# Nanobody design against a Flavobacteriales arsenate reductase

The target was arsenate reductase (glutaredoxin) from Flavobacteriales.

Target sequence: MIQIYHNPKCSKSRCALEHLKNTDKEYEVIDYLKKGVTTDELKSLLNKLQMQPIDLVRTKEAIWKELYQGKTLTDEEVIAAMVAHPQLIQRPIVVEGDKARIER

Starting nanobody, numbered sequentially along the chain: QVQLQESGGGLVQPGGSLRLSCAASGSLSRFGTIGWYRQTPGNQRELVATIPSIGLAVYADSLKGRFTISRENAENTVYLQMNSLKPEDTAIYYCKYADYYYEGGSDNYWGQGTQVTVSS

Backbone model:
Amino acid sequence: MIQIYHNPKCSKSRCALEHLKNTDKEYEVIDYLKKGVTTDELKSLLNKLQMQPIDLVRTKEAIWKELYQGKTLTDEEVIAAMVAHPQLIQRPIVVEGDKARIER
Amino acid sequence: QVQLQESGGGLVQPGGSLRLSCAASGSLSRFGTIGWYRQTPGNQRELVATIPSIGLAVYADSLKGRFTISRENAENTVYLQMNSLKPEDTAIYYCKYADYYYEGGSDNYWGQGTQVTVSS
């Protein structure tokens, strides 16, 4: 089962979904902007991506600039920011088994 | 629309404490943030603390440890407990609700403000 953390307003995310539709593999679309992402889910994604929490953040978002930019943050605080504000999470994320990737 | 009602300001001696409250009503978003900002004459409003619906509160670094923000979800009320107050904490304290857009700005709603004065 492949999972795609999908934002339909993002062209990279739409392109990644089209590629999945053209495969024979089963997949699930996760609307993370509406559902949110739990702390445990995000830690699992970061482990599969082999990324530090700060590297998964879209730091150009207004909320980041207002509340978080310029602060010394722990990994837990960065994860909490993405849990609080899912738009901070880079997208799309494709998860297959023990592996994950961000498409472009 | 969102309405905000602040209360709890006043005059207090250095070292004292105050508890501000902000009651929020209206169309509150799941990922909206309620918080406190403060302003002195001639300066921009600065962040004091915010609390999202989900996740951890965020504080201005200089105020961490002295101020605590908390939320009572049943009444959509947010509190700012201010301890060990100093004269430099004297300001108008504003409650703010913000709902941030994807790749954009935000919808911001402000209360009328409540005066906090820390003086001997």

All structures and effects described here were computed, not measured by experiment.

## 1. P52→S and Y100→W

In the binder, P52 of CDR2 rested against the target's A84. Y100 of CDR3 packed on the target's I63 and E66, hydrogen-bonded to E66, and reached Q87 through its backbone.

The double mutant was a better predicted binder and became the incumbent. W100 gave up those hydrogen bonds but covered the target's A62, I63 and E66. S52 only grazed A84 and H85, while the binder's I54 settled onto V83 and A84, and its L56 onto A84. Broader nonpolar packing may have helped, although this mutant alone could not separate the substitutions.

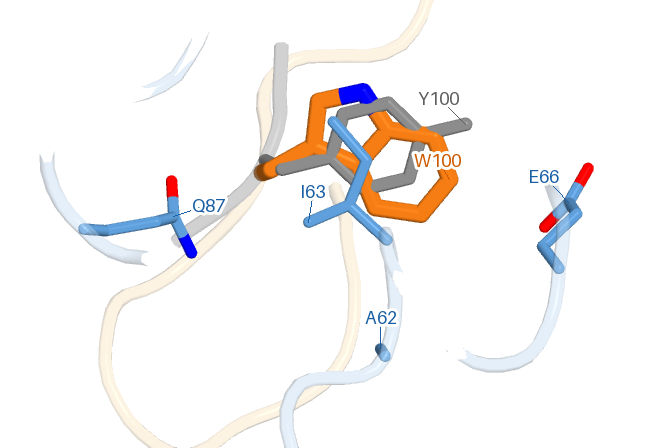
Y100→W beside the target's A62, I63, E66 and Q87, with the old side chain gray, the new one orange and target residues blue. Dashes in these pictures mark polar contacts in a single prediction; the description keeps to bonds found in a majority of the models.

## 2. W100→Y

This substitution restored tyrosine where W100 lay across the target's A62, I63 and E66.

The predicted effect was negative, so tryptophan stayed. Y100 recovered its hydrogen bonds to E66 and Q87 but no longer packed on E66. The larger indole ring apparently offered this helical surface more than the polar contacts did.

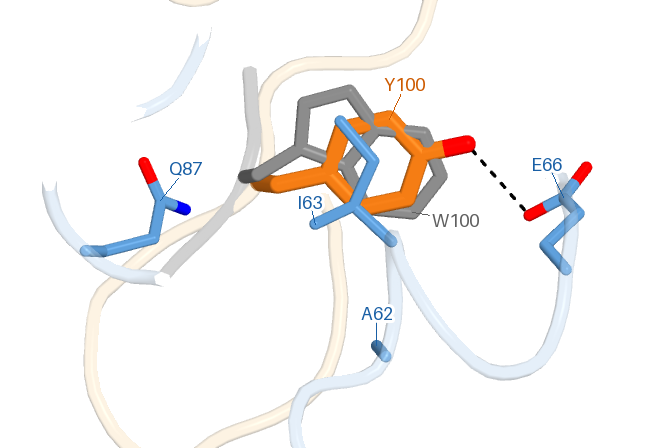
W100→Y with the target's A62, I63, E66 and Q87.

## 3. T33→Y

The binder's T33, in CDR1, made only glancing contact with the target's I63 and H85.

Tyrosine was predicted to impair binding and was dropped. It packed on the target's I63, L67 and H85 and hydrogen-bonded to E66, but the binder's W100 lost its packing on E66, and other CDR3 contacts shifted. The new ring may have competed with W100 for space.

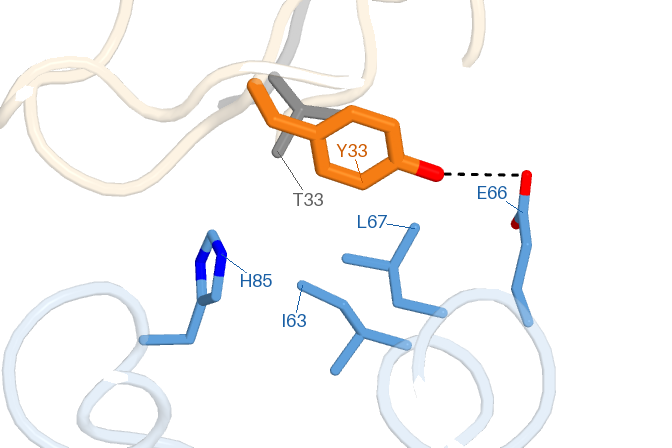
T33→Y with the target's I63, E66, L67 and H85.

## 4. S52→A

S52 in CDR2 sat just within reach of the target's A84 and H85.

Predicted binding was essentially unchanged, and the incumbent kept serine. Alanine brushed the same residues, suggesting that the hydroxyl contributed little.

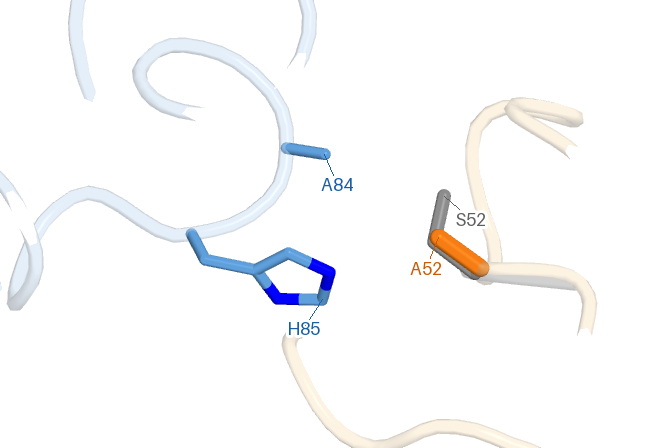
S52→A with the target's A84 and H85.

## 5. R30→D and G104→I

R30 in CDR1 hydrogen-bonded to the backbone of the target's K34 and K35, while G104 in CDR3 skimmed A62.

This mutant was a poorer predicted binder and was set aside. Neither new residue held a steady contact, and the binder's Y101 lost its backbone bond to the target's Q87. Aspartate cannot donate hydrogen bonds to backbone carbonyls as arginine can, and isoleucine restricts a loop more than glycine does. Either could have been responsible.

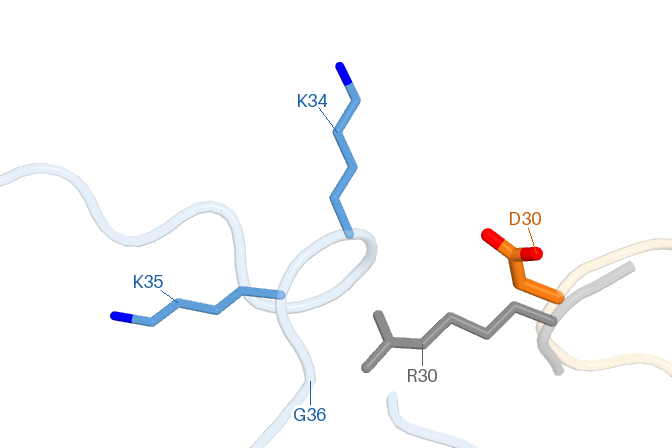
R30→D with the target's K34, K35 and G36.

## 6. Y102→M and G105→S

In CDR3, Y102 packed on the target's N7 and R58 and hydrogen-bonded to N7 and R91. G105 lightly touched A62.

The predicted effect was neutral, and the incumbent stood. M102 merely grazed the target's K9, and S105 stayed near A62. The binder's Y101 lost its bond to Q87 but engaged K9, and its R30 reached the backbone of the target's L33. Such gains may have offset the losses.

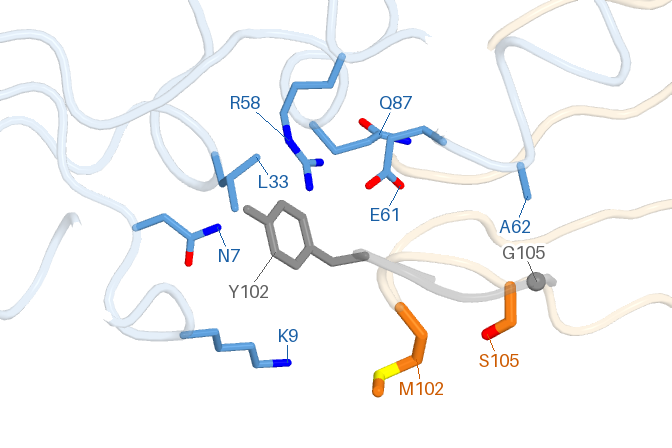
Y102→M and G105→S with the target's N7, K9, R58, E61 and A62.

## 7. F31→R and T50→Q

F31 in CDR1 lay against the target's P86, and T50 in CDR2 against its L67.

Together, the substitutions were predicted to impair binding severely, and neither was kept. R31 left P86 and scarcely reached Q87. Q50 still met L67, but the binder's framework residue L47 no longer did, and its R30 lost the bond to K34. Long polar side chains probably suited these nonpolar patches poorly, though their separate costs were unknown.

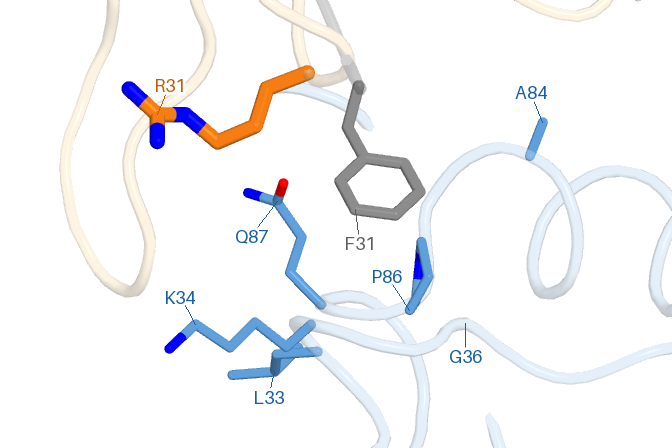
F31→R with the target's L33, K34, G36, A84, P86 and Q87.

## 8. Y102→E and E103→N

In CDR3, Y102 engaged the target's N7, R58 and R91. E103 formed salt bridges with both arginines and a backbone hydrogen bond to the target's E61.

Predicted binding hardly moved, so the incumbent remained. E102 took over the salt bridge to R91 and bonded to N7, while N103 hydrogen-bonded to R58 and kept the backbone link. The basic patch seemed to accept a negative charge from either position.

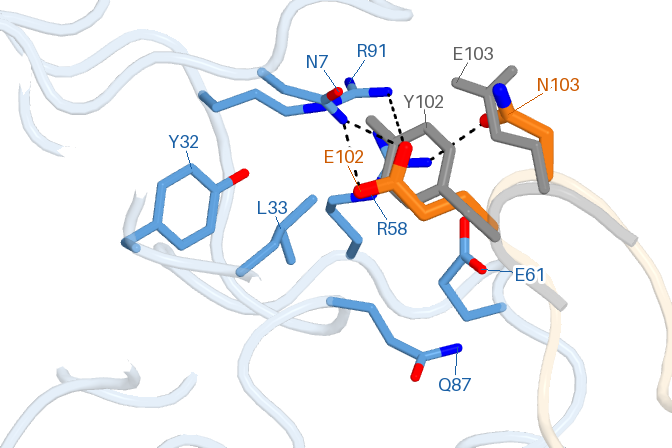
Y102→E and E103→N with the target's N7, R58, E61 and R91.

## 9. E103→D

This substitution shortened the CDR3 side chain that paired with the target's R58 and R91.

The mutant was neither a better nor a poorer predicted binder and was not adopted. D103 preserved the salt bridges and backbone bond but lay close to the like charge of the target's E61. The binder's Y102 gained packing on the target's L33 and Q87. Side-chain length evidently mattered little here.

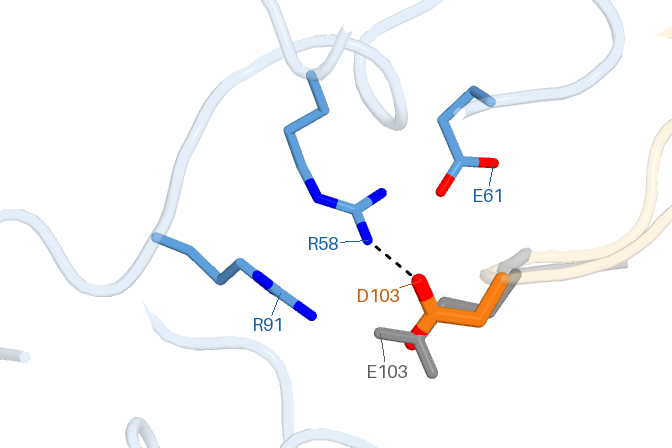
E103→D with the target's R58, E61 and R91.

## 10. S52→R and L56→W

Within CDR2, S52 grazed the target's A84 and H85, and L56 packed on A80 and A84.

The predicted effect was strongly negative, and the incumbent was retained. The mutant could not be placed reliably on the target, so its contacts were unknown. Two bulky side chains may have overcrowded a loop lying close against the helix.

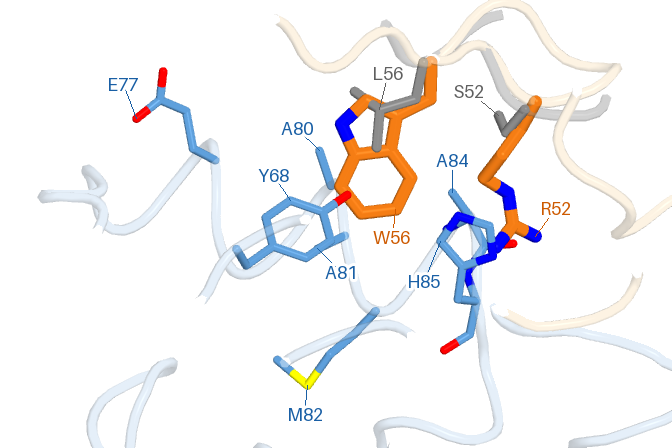
L56→W and S52→R, laid onto the earlier design's pose, with the target's Y68, A80, A81, A84 and H85.

## 11. T50→V and I54→F

T50 contacted the target's L67, and I54, also in CDR2, covered V83 and A84.

The pair was predicted to impair binding and was discarded. V50 still touched L67, but the binder's L47 lost that contact, and F54 held A84 without V83. Shape seemed to matter more than added hydrophobicity, although neither substitution was tested alone.

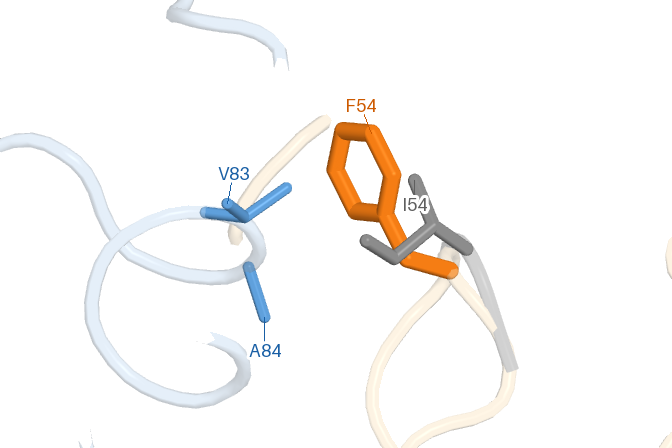
I54→F with the target's V83 and A84.

## 12. Y101→W and Y102→W

In CDR3, the backbone of Y101 bonded to the target's Q87, while Y102 engaged N7, R58 and R91.

A poorer predicted binder resulted, leaving the incumbent in place. W101 had no lasting contact, W102 turned to the target's K9, and the binder's E103 came near the like-charged E61. Adjacent indoles may have fitted this polar region badly. The loss of Y102's contacts was an incomplete explanation, since mutant 6 had tolerated it.

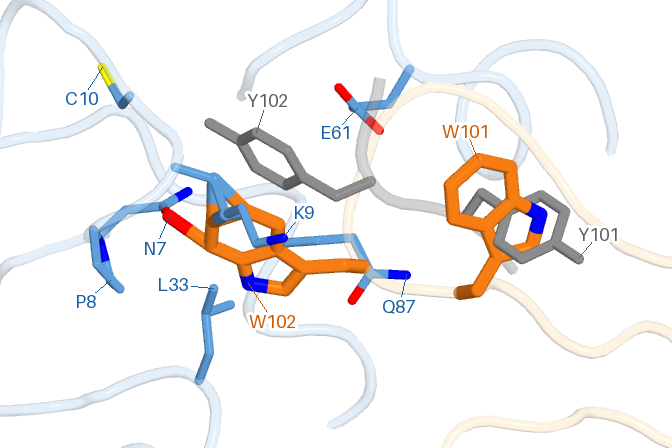
Y101→W and Y102→W with the target's N7, K9, E61 and Q87.

## 13. T50→E and I54→Y

These substitutions replaced the CDR2 residues that lay on the target's L67 (T50) and on V83 and A84 (I54).

Predicted binding was greatly impaired, and the mutant was rejected. No dependable model of the complex emerged. Burying a carboxylate against leucine would be costly, and a ring at position 54 had also featured in mutant 11, but both explanations remained conjecture.

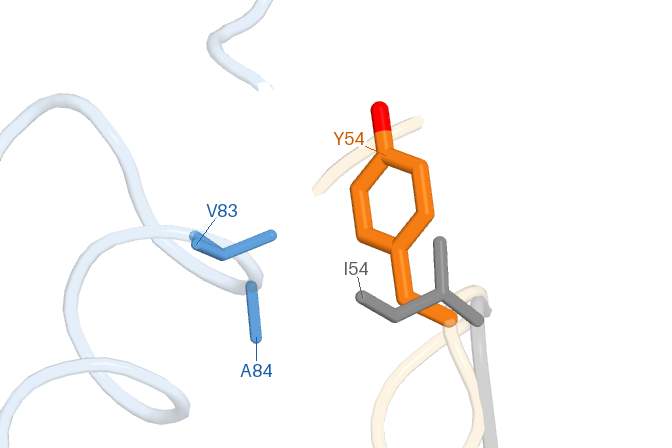
I54→Y with the target's V83 and A84.

## 14. L56→I and Y59→W

In CDR2, L56 rested on the target's A80 and A84, and the backbone of Y59 bonded to K71.

The predicted effect was negative, so neither substitution was carried forward. I56 added packing on V83, W59 kept the backbone bond, and the binder's K64 gained a salt bridge with the target's E77. These contacts did not explain the outcome.

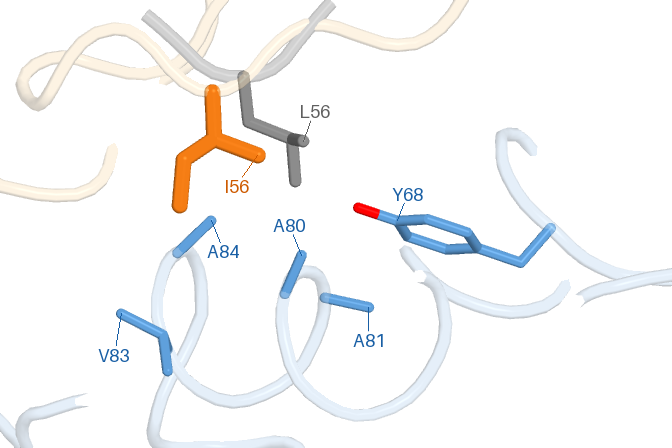
L56→I with the target's Y68, A80, A81, V83 and A84.

## 15. T33→L and W100→L

The binder's T33 in CDR1 lightly met the target's I63 and H85, while W100 in CDR3 spanned A62, I63 and E66.

The mutant was a poorer predicted binder than the incumbent, which stayed. The new leucine at 33 packed on I63 and H85. L100 bonded to Q87 through its backbone but packed only on I63, and the binder's Y101 and Y102 lost contacts. Reduced coverage of the helix was a plausible cause, consistent with mutant 2, though position 33 may have contributed.

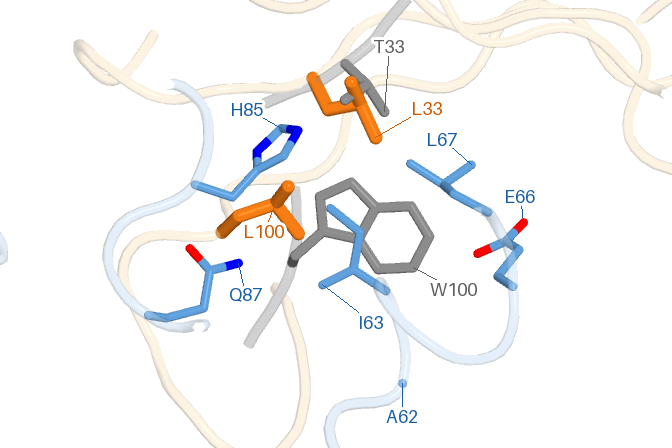
W100→L and T33→L with the target's A62, I63, E66, L67, H85 and Q87.

## 16. F31→W

F31 in CDR1 packed against the target's P86.

Tryptophan was predicted to improve binding, and this mutant became the incumbent. W31 kept P86, extended onto the target's G36 and A84, and hydrogen-bonded to the backbone of the target's L33, while its own backbone bonded to H85. The binder's Y102 lost its bond to N7 but gained packing on R91. The indole probably succeeded by combining a wider face with an NH donor, which phenylalanine lacks.

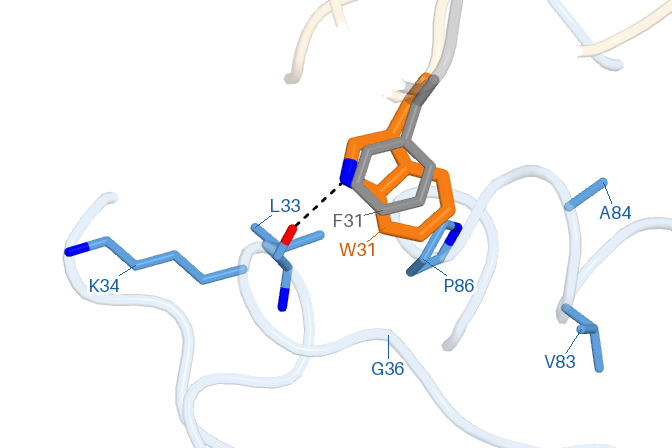
F31→W with the target's L33, K34, G36, V83, A84 and P86.

## 17. L56→F and Y102→G

L56 in CDR2 sat on the target's A80 and A84. Y102 in CDR3 packed on N7, R58 and R91 and hydrogen-bonded to R91.

The predicted effect was negative, and the incumbent was kept. F56 spread onto the target's Y68 and A81, whereas G102 only brushed E61. The backbone bond to Q87 passed from the binder's Y101 to W100. Glycine may have loosened CDR3, or phenylalanine may have strained the fit of CDR2.

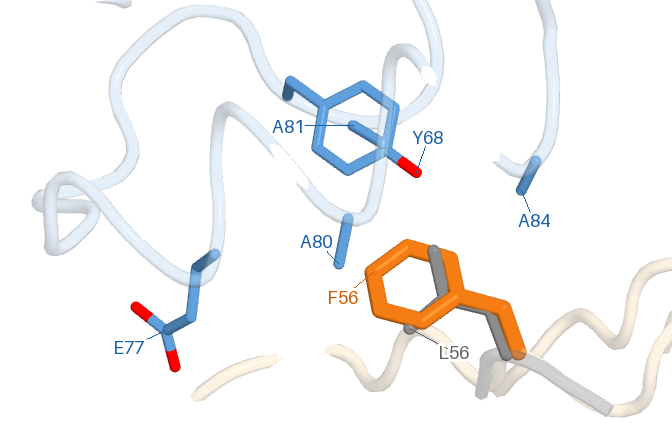
L56→F with the target's Y68, E77, A80, A81 and A84.

## The resulting design

The best design was mutant 16, carrying F31→W, P52→S and Y100→W. It was a better predicted binder than the starting nanobody, and its interface was modelled with moderate confidence.

Final sequence: QVQLQESGGGLVQPGGSLRLSCAASGSLSRWGTIGWYRQTPGNQRELVATISSIGLAVYADSLKGRFTISRENAENTVYLQMNSLKPEDTAIYYCKYADWYYEGGSDNYWGQGTQVTVSS

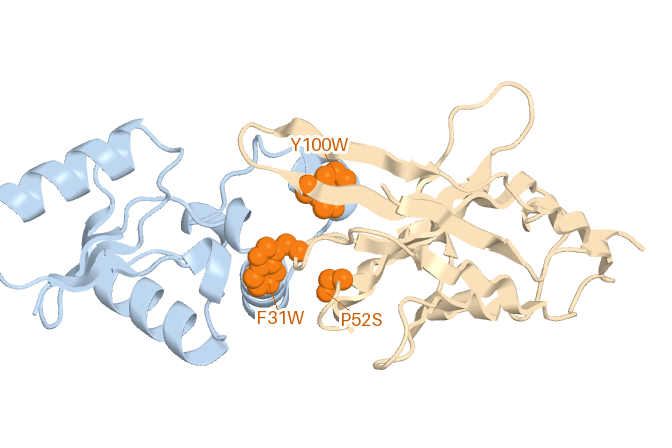
The final complex, with the target pale blue, the binder pale orange and side chains that differ from the start as orange spheres.

## What the predictions favored

The clearest preferences were for tryptophan at binder positions 31 and 100, each supported by a single substitution. W31 filled the site around the target's G36, A84 and P86 and bonded to nearby backbone. W100 covered the target's A62, I63 and E66.

Along the target's helices, the predictions favored modest, uncharged side chains. The binder's L47, T50 and V58 met L67, its I54 and L56 covered A80, V83 and A84, and serine or alanine served at position 52.

Polar contacts surrounded this core. The binder's R30 bonded to the backbone of the target's K34 and K35, its Y37 and K96 engaged E66, and its Y59 and D61 engaged K71. Of these, only R30 and Y59 were varied, and never alone. Positions 102 and 103, facing the target's R58 and R91, were more permissive, accepting several polar or acidic arrangements without predicted gain.

The predictions disfavored enlarging binder position 33 or shrinking W100. The largest predicted losses came from paired substitutions that put long polar, charged or bulky side chains at position 31 and in CDR2. Additional contacts did not by themselves make a better predicted binder, particularly when neighboring residues lost theirs.